# Editing a nanobody against a SnoaL-like domain-containing protein

Target, a SnoaL-like domain-containing protein from Nocardioides: MDDPVVAQLAAYNAHDVDGFVACYAVDAVVTSGDGRSLMTGHAEMRDAYSRLFAHHADVHADVIERLCERDWVVDHERVLTGGETTGYVVAYQVRDGVISRVVILGD

Starting nanobody, numbered sequentially along the chain: QVQLQESGGGLVQPGGSLRLSCAASGSTVSNYDAGWYRQAPGKQREPVAISELGRPPEYAEPVKGRFTISRDNAQNKVYLQMNSLKPEDTAVYYCWLKNLIIFRTSWGQGTQVTVSS

The two are predicted to dock like this:
């Protein structure tokens, strides 16, 4: 997997839960900006994103700006669904070719 | 950015009923997981009812069969119907909505329910 952050975005927009989860370490941790754990590991991620795609059949994410430094990728994303747009900043840490940590800095 | 306001609490006799309402603004309740929790004086808050999108509702054991969570998408509200109320149901009741995109939970300010003879 050459760039798991790019690959997970493509899977997200294809609503491909298996392809999306495969971009993540089996013990990947997703946290909020204040440090609260949102989900850990493939089972929780599969559950969360399968429900997202089932209930938001039009969901689509665009990356507005991307910054890279060492093993971190920081994206400003906008997600459209149901006529509403949600903007947020997300940081991904890449280790061993997969995403090991995610920090979601959305408001 | 969803904002929540609970209403419908009050004083009721044992065996009575109340319907709590959670009015949402800034977004549409149909896009969220929803639920209710409560906190009695001197106790930790506890879950009451959960309505996750695509799943049947779940209830805490003490309220099963007596409480029902529901939604009104046209009025952008979440409800908690509370029947056969008991003194131990006395608490401040809070609604919450959880965003499926960024997983952020929003909470209301709460509404007091007092069950007393």
């Amino acid at each position: 997997m050459d760039d798991p952050v790019v690959a997970q975005l493509a899977a997200y927009n294809a609503h491909d839960v298996d392809g999306f989860v495969a971009c993540y370490a089996v013990d990947a941790v997703v946290t909020s900006g204040d440090g609260r754990s949102l989900m850990t590991g493939h089972a929780e991620m599969r559950d969360a994103y399968s429900r997202l795609f089932a209930h938001h059949a039009d969901v689509h994410a665009d990356v507005i700006e991307r910054l890279c430094e060492r093993d971190w990728v920081v994206d400003h994303e906008r997600v459209l669904t149901g006529g509403e747009t949600t903007g947020y900043v997300v940081a991904y840490q890449v280790r061993d070719g997969v995403i090991s940590r995610v920090v979601i800095l959305g408001d | 950015q969803v904002q929540l306001q609970e209403s419908g609490g009050g004083l009721v006799q044992p065996g009575g009923s109340l319907r709590l309402s959670c009015a949402a603004s800034g977004s549409t309740v149909s896009n969220y997981d929803a639920g209710w929790y409560r906190q009695a004086p001197g106790k930790q808050r506890e879950p009451v009812a959960i309505s996750e999108l695509g799943r049947p509702p779940e209830y805490a054991e003490p309220v099963k069969g007596r409480f029902t969570i529901s939604r009104d998408n046209a009025q952008n509200k979440v409800y908690l119907q509370m029947n056969s109320l008991k003194p131990e149901d006395t608490a401040v009741y809070y609604c919450w909505l959880k965003n499926l995109i960024i997983f952020r939970t929003s909470w209301g300010q709460g509404t007091q329910v007092t069950v007393s003879s």

All structures and outcomes here are model predictions, not experimental measurements.

## Trial 1: Thr28→Ile + Phe103→Tyr

Thr28→Ile + Phe103→Tyr seems to diminish predicted affinity sharply. Phe103, in the binder's CDR3, nestles among target Leu38, Met39, Ala48, Tyr49 and Ile104. A hydroxyl may suit this greasy pocket poorly, but the variant cannot be placed reliably, so neither edit can be singled out.

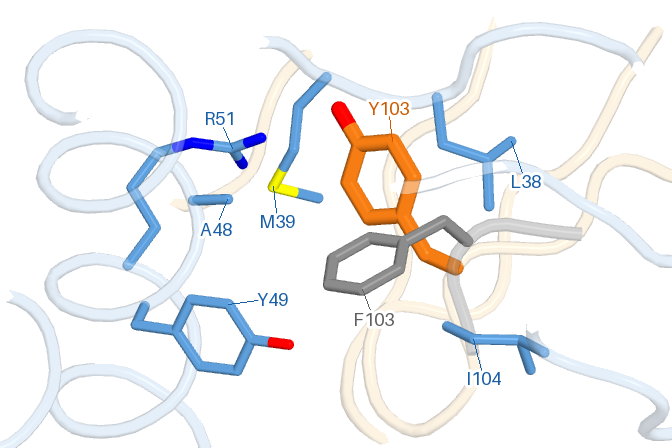
Phe103→Tyr overlaid on the earlier pose near target Leu38, Met39 and Tyr49, with the old side chain gray, the new orange and target residues blue. Throughout, dashed lines are the polar contacts of just the one model drawn; some don't hold up in repeat predictions, and the text doesn't count them.

## Trial 2: Ser27→Asp + Asp33→Ser + Ile101→Val + Ile102→Leu

This set is a large predicted loss for binding. No dependable pose emerges. Plausibly, Ser33 forfeits the salt bridge to target Arg51, while Asp27 repels target Glu84.

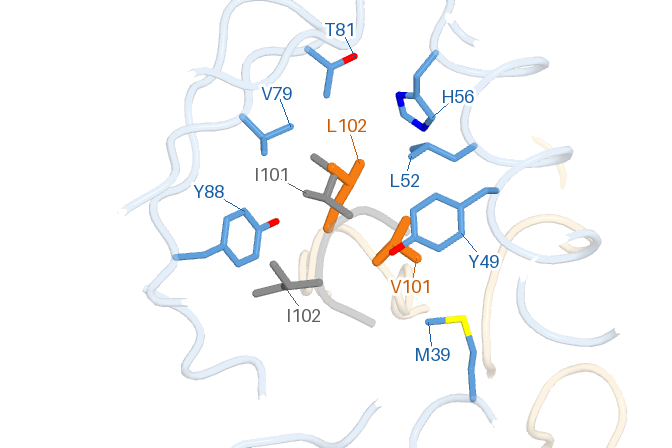
Ile101→Val + Ile102→Leu near target Val79 and Tyr88.

## Trial 3: Leu53→Tyr + Arg55→Tyr

The binder bearing these CDR2 edits is predicted to underperform the incumbent. Both tyrosines lie against target His55, but the salt bridge from Arg55 to target Asp47 disappears, and binder Leu100 and Phe103 lose some packing. The aromatic contacts apparently fail to compensate.

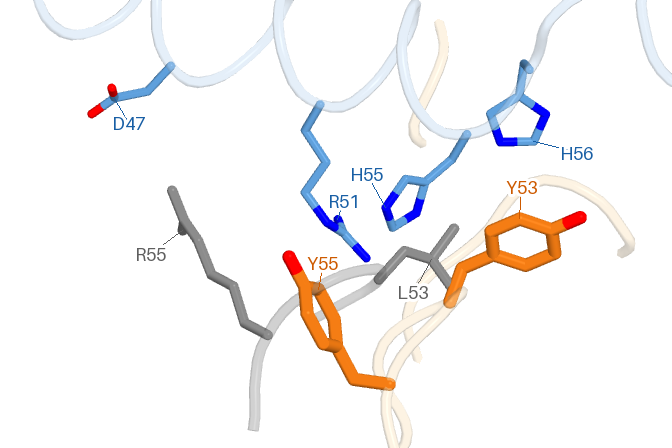
Leu53→Tyr + Arg55→Tyr beside target Asp47, Arg51 and His55.

## Trial 4: Thr28→Leu + Phe103→Val

With this pair in place, the binder falls far below the incumbent in predicted binding. Leu28 gains packing and a backbone hydrogen bond with target Glu84, but Val103 only grazes target Leu38. Vacating the hydrophobic pocket is the likely cost.

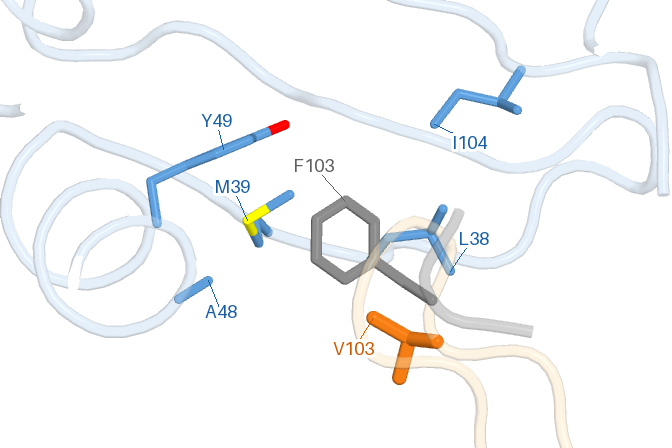
Phe103→Val with target Leu38, Met39, Tyr49 and Ile104.

## Trial 5: Ser27→Gly + Thr28→Lys

Ser27→Gly + Thr28→Lys seems to enhance predicted affinity. Target Glu84 loses its hydrogen bond with binder Ser27 but gains others from the binder's Lys28 backbone, Asn31 and Tyr32. Glycine may let CDR1 settle around the carboxylate, with lysine adding a complementary charge nearby. Both edits carry forward.

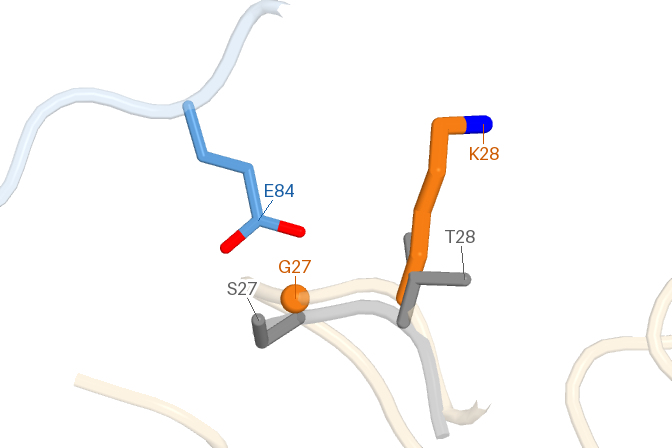
Ser27→Gly + Thr28→Lys beside target Glu84.

## Trial 6: Arg55→Val + Leu100→Trp

This pair is a large loss for modelled binding. Val55 gives up the salt bridge to target Asp47. Leu100 rests on target Leu52 and His56, whereas tryptophan lies against target Arg51 and His55, perhaps too bulky for the original niche.

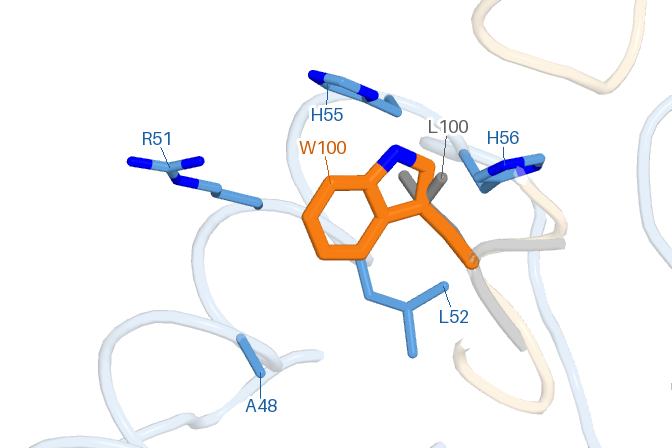
Leu100→Trp among target Arg51, Leu52, His55 and His56.

## Trial 7: Asn31→Leu + Leu53→Tyr

The binder bearing these edits underperforms the incumbent in the prediction. Tyr53 adds contact with target Ala54, and Leu31 still touches target His56 but without the backbone hydrogen bond. Binder positions 28, 31 and 32 all lose their bonds to target Glu84, which may outweigh the added packing.

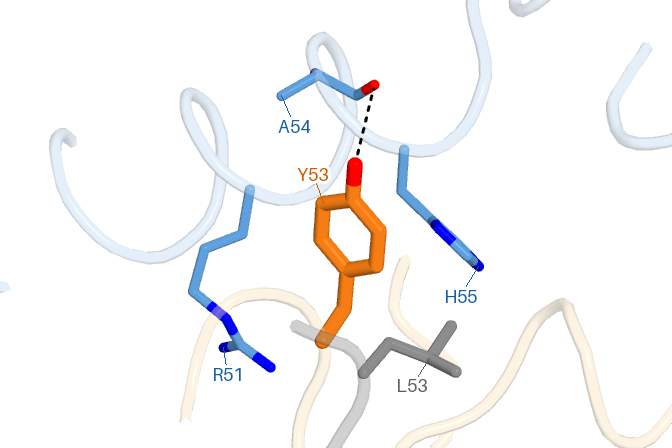
Leu53→Tyr beside target Arg51, Ala54 and His55.

## Trial 8: Asn31→Leu + Leu53→Ile + Ile101→Val + Ile102→Thr

With these edits in place, the binder is predicted to outperform the incumbent. This time Leu31 keeps the backbone bond to target His56 and also meets target Gly82, whose backbone accepts a hydrogen bond from binder Lys28. Ile53 stays against target His55, while the smaller Val101 and Thr102 retain target Val79 and Tyr88 respectively, shedding other contacts. A better-seated CDR1 may explain the gain, though no edit is isolated. All four carry forward.

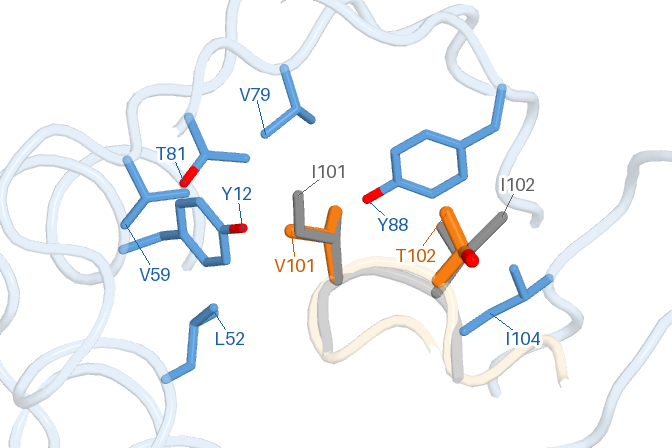
Ile101→Val + Ile102→Thr near target Val79, Tyr88 and Ile104.

## Trial 9: Pro57→Ile + Thr105→Glu

Pro57→Ile + Thr105→Glu seems to enhance computed affinity. Ile57, in CDR2, makes no lasting contact, and Glu105, in CDR3, only brushes target Arg36. Charge attraction may help, but the contacts do not explain the gain. Both edits join the incumbent.

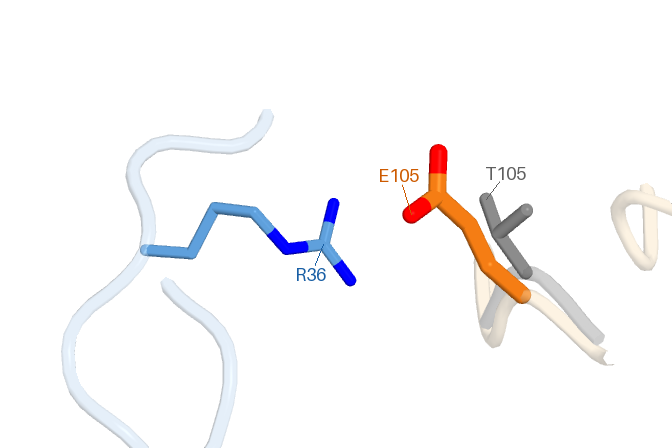
Thr105→Glu near target Arg36.

## Trial 10: Leu31→Asn + Thr102→Ile

This double reversion is a predicted loss for binding. Asn31 hydrogen-bonds to target Thr81 and Glu84, and Ile102 regains target Ile104. However, binder Lys28 loses target Gly82, and binder Leu100 loses target His56. This supports Leu31 and Thr102 as a pair without separating their contributions.

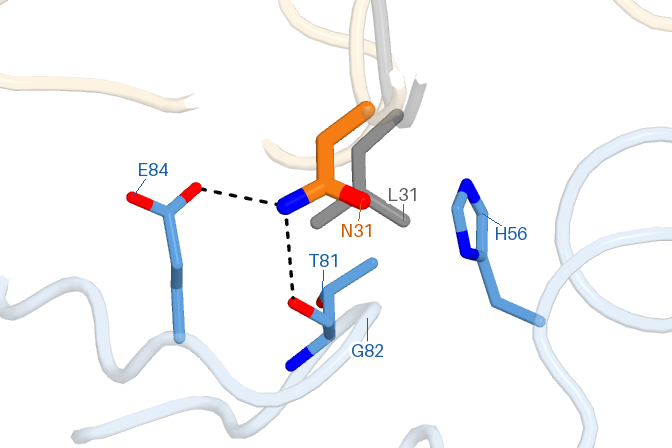
Leu31→Asn among target His56, Thr81, Gly82 and Glu84.

## Trial 11: Gly27→Ser + Val101→Gly

The binder bearing this pair is predicted to trail the incumbent by a wide margin. Ser27 hydrogen-bonds to target Glu84 and the Gly101 backbone to target Tyr12, but valine's packing against target Val79 and Tyr88 vanishes. CDR1 also loses contacts with target His56 and Gly82. New polar bonds appear a poor substitute.

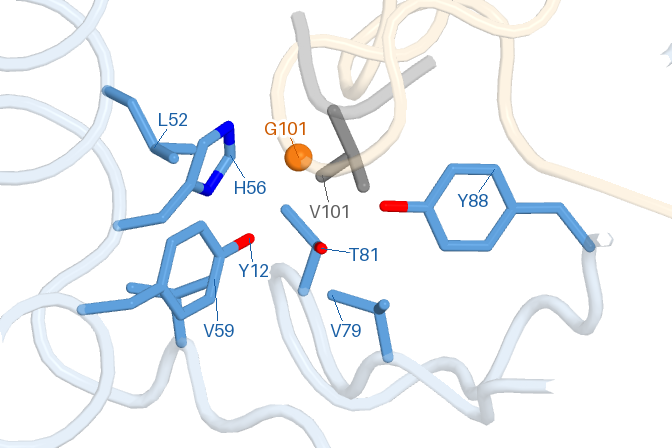
Val101→Gly near target Tyr12, Val79 and Tyr88.

## Trial 12: Leu31→Thr + Glu52→Ile + Phe103→Leu + Arg104→Lys

With this set in place, predicted binding falls far short of the incumbent's. Lys104 preserves the salt bridge to target Asp107, and Ile52 leans on target Arg51. However, Leu103 misses target Tyr49, and Thr31 lacks the backbone bond to target His56. An underfilled pocket and a looser CDR1 may both contribute.

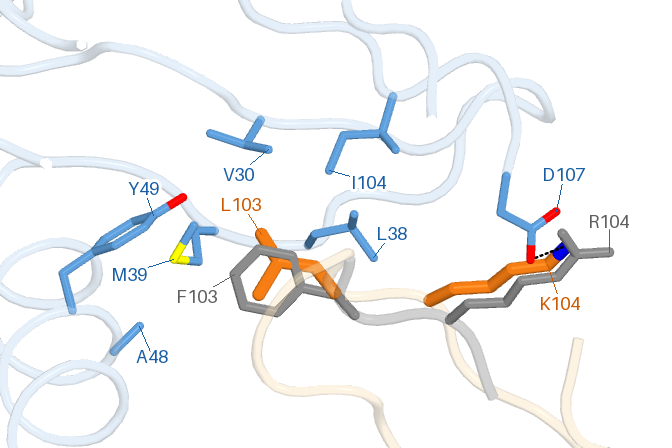
Phe103→Leu + Arg104→Lys with target Met39, Tyr49 and Asp107.

## Trial 13: Glu52→Pro + Gly54→Glu + Leu100→Phe + Thr102→Ile

This combination seems to diminish predicted affinity greatly. Its pose is too uncertain for contacts to explain why. Binder Glu52 and Gly54 hardly touch the target beforehand, but adding proline and removing glycine could distort CDR2.

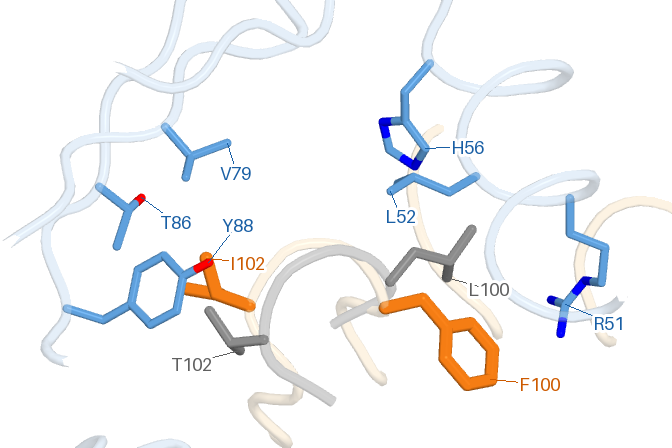
Leu100→Phe + Thr102→Ile near target Leu52, His56 and Tyr88.

## Trial 14: Ile53→Leu + Leu100→Ile

These isomer swaps are a large loss for predicted binding. The binder shifts: Ile100 loses target Leu52, and Leu53 trades target Arg51 and His55 for His56. New polar contacts elsewhere do not rescue it. Since earlier incumbents carry Leu53, branching close to the backbone at binder position 100 is the likelier problem.

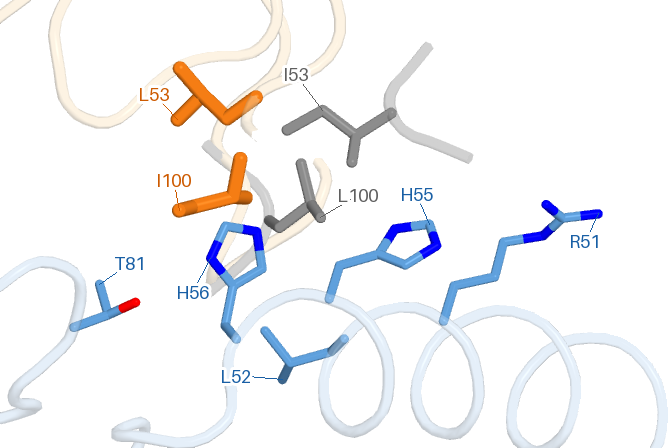
Ile53→Leu + Leu100→Ile beside target Arg51, Leu52, His55 and His56.

## Trial 15: Gly27→Asp + Phe103→Trp

The binder bearing these edits greatly underperforms the incumbent in the model. Trp103 reaches target Ala48 but loses target Tyr49 and Ile104, suggesting an awkward fit. Asp27 finds no stable partner and may be repelled by target Glu84.

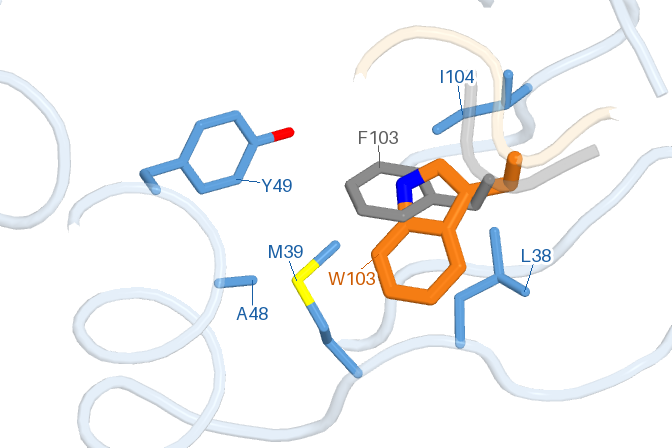
Phe103→Trp among target Leu38, Met39, Ala48, Tyr49 and Ile104.

## Trial 16: Asp33→Tyr + Glu52→Tyr

With both tyrosines in place, the binder is expected to fall well below the incumbent. Tyr33 exchanges the salt bridge to target Arg51 for contact with target His56, which binder Leu31 loses as the pose moves. Tyr52 makes no steady contact. Lost charge pairing and added bulk are both plausible causes.

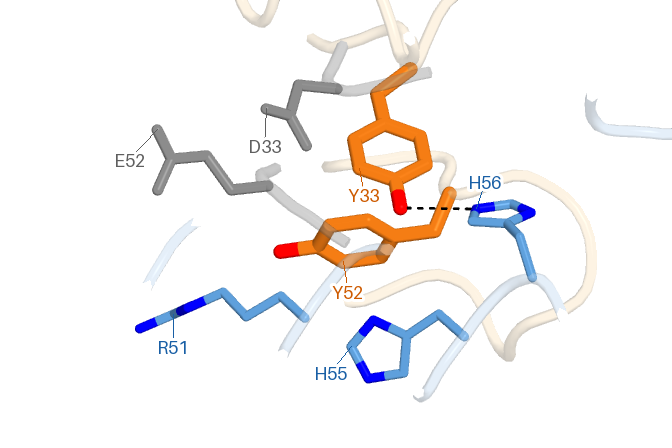
Asp33→Tyr + Glu52→Tyr near target Arg51, His55 and His56.

## Trial 17: Leu100→Phe + Phe103→Trp

Leu100→Phe + Phe103→Trp seems to diminish modelled affinity sharply. Both positions keep their partners, while Phe100 adds target Thr81 and Trp103 adds a backbone bond to target Arg36. The contacts do not explain the loss, though larger rings could introduce strain.

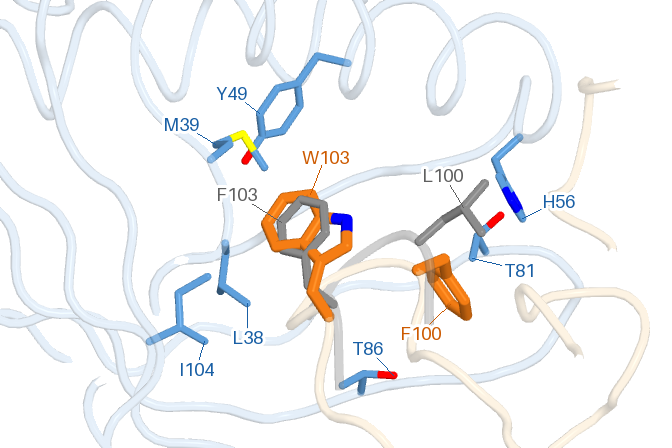
Leu100→Phe + Phe103→Trp with target Met39, Tyr49, His56 and Thr81.

## The final design

The best design is the incumbent from trial 9, carrying Ser27→Gly + Thr28→Lys + Asn31→Leu + Leu53→Ile + Pro57→Ile + Ile101→Val + Ile102→Thr + Thr105→Glu. It is predicted to bind far better than the start, with a confidently modelled interface.

Final sequence: QVQLQESGGGLVQPGGSLRLSCAASGGKVSLYDAGWYRQAPGKQREPVAISEIGRPIEYAEPVKGRFTISRDNAQNKVYLQMNSLKPEDTAVYYCWLKNLVTFRESWGQGTQVTVSS

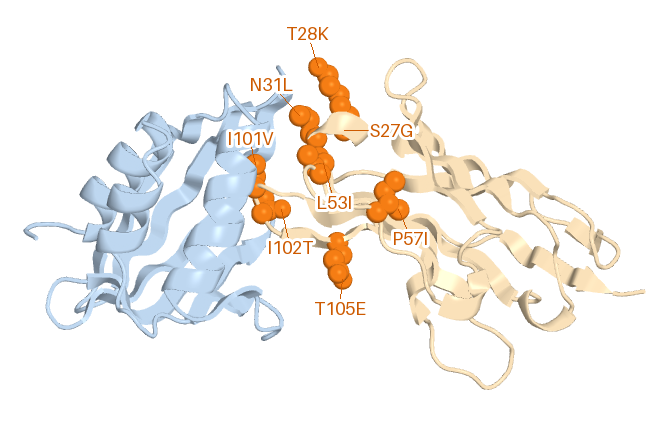
The final complex, with the target pale blue, the binder pale orange and side chains that differ from the start as orange spheres.

## What this target wants

The predictions favor a closely fitted, mostly hydrophobic CDR3: Phe103 in the pocket of target Leu38, Met39, Tyr49 and Ile104; Leu100 against target Leu52 and His56; Val101 on target Val79 and Tyr88; and a small Thr102 beside that tyrosine.

Around this core, they favor complementary charges, with binder Asp33, Arg55 and Arg104 pairing with target Arg51, Asp47 and Asp107 respectively. Aliphatic binder Leu31 and Ile53 cover target His56 and His55, while binder Lys28, next to a flexible Gly27, reaches the backbone of target Gly82.

The predictions disfavor resizing or reshaping binder residues 100 and 103, stripping the side chain from 101, placing aspartate at 27 or tyrosine at 53, and removing the salt bridges at 33 and 55. Because every trial combines edits, these single-position preferences remain inferences.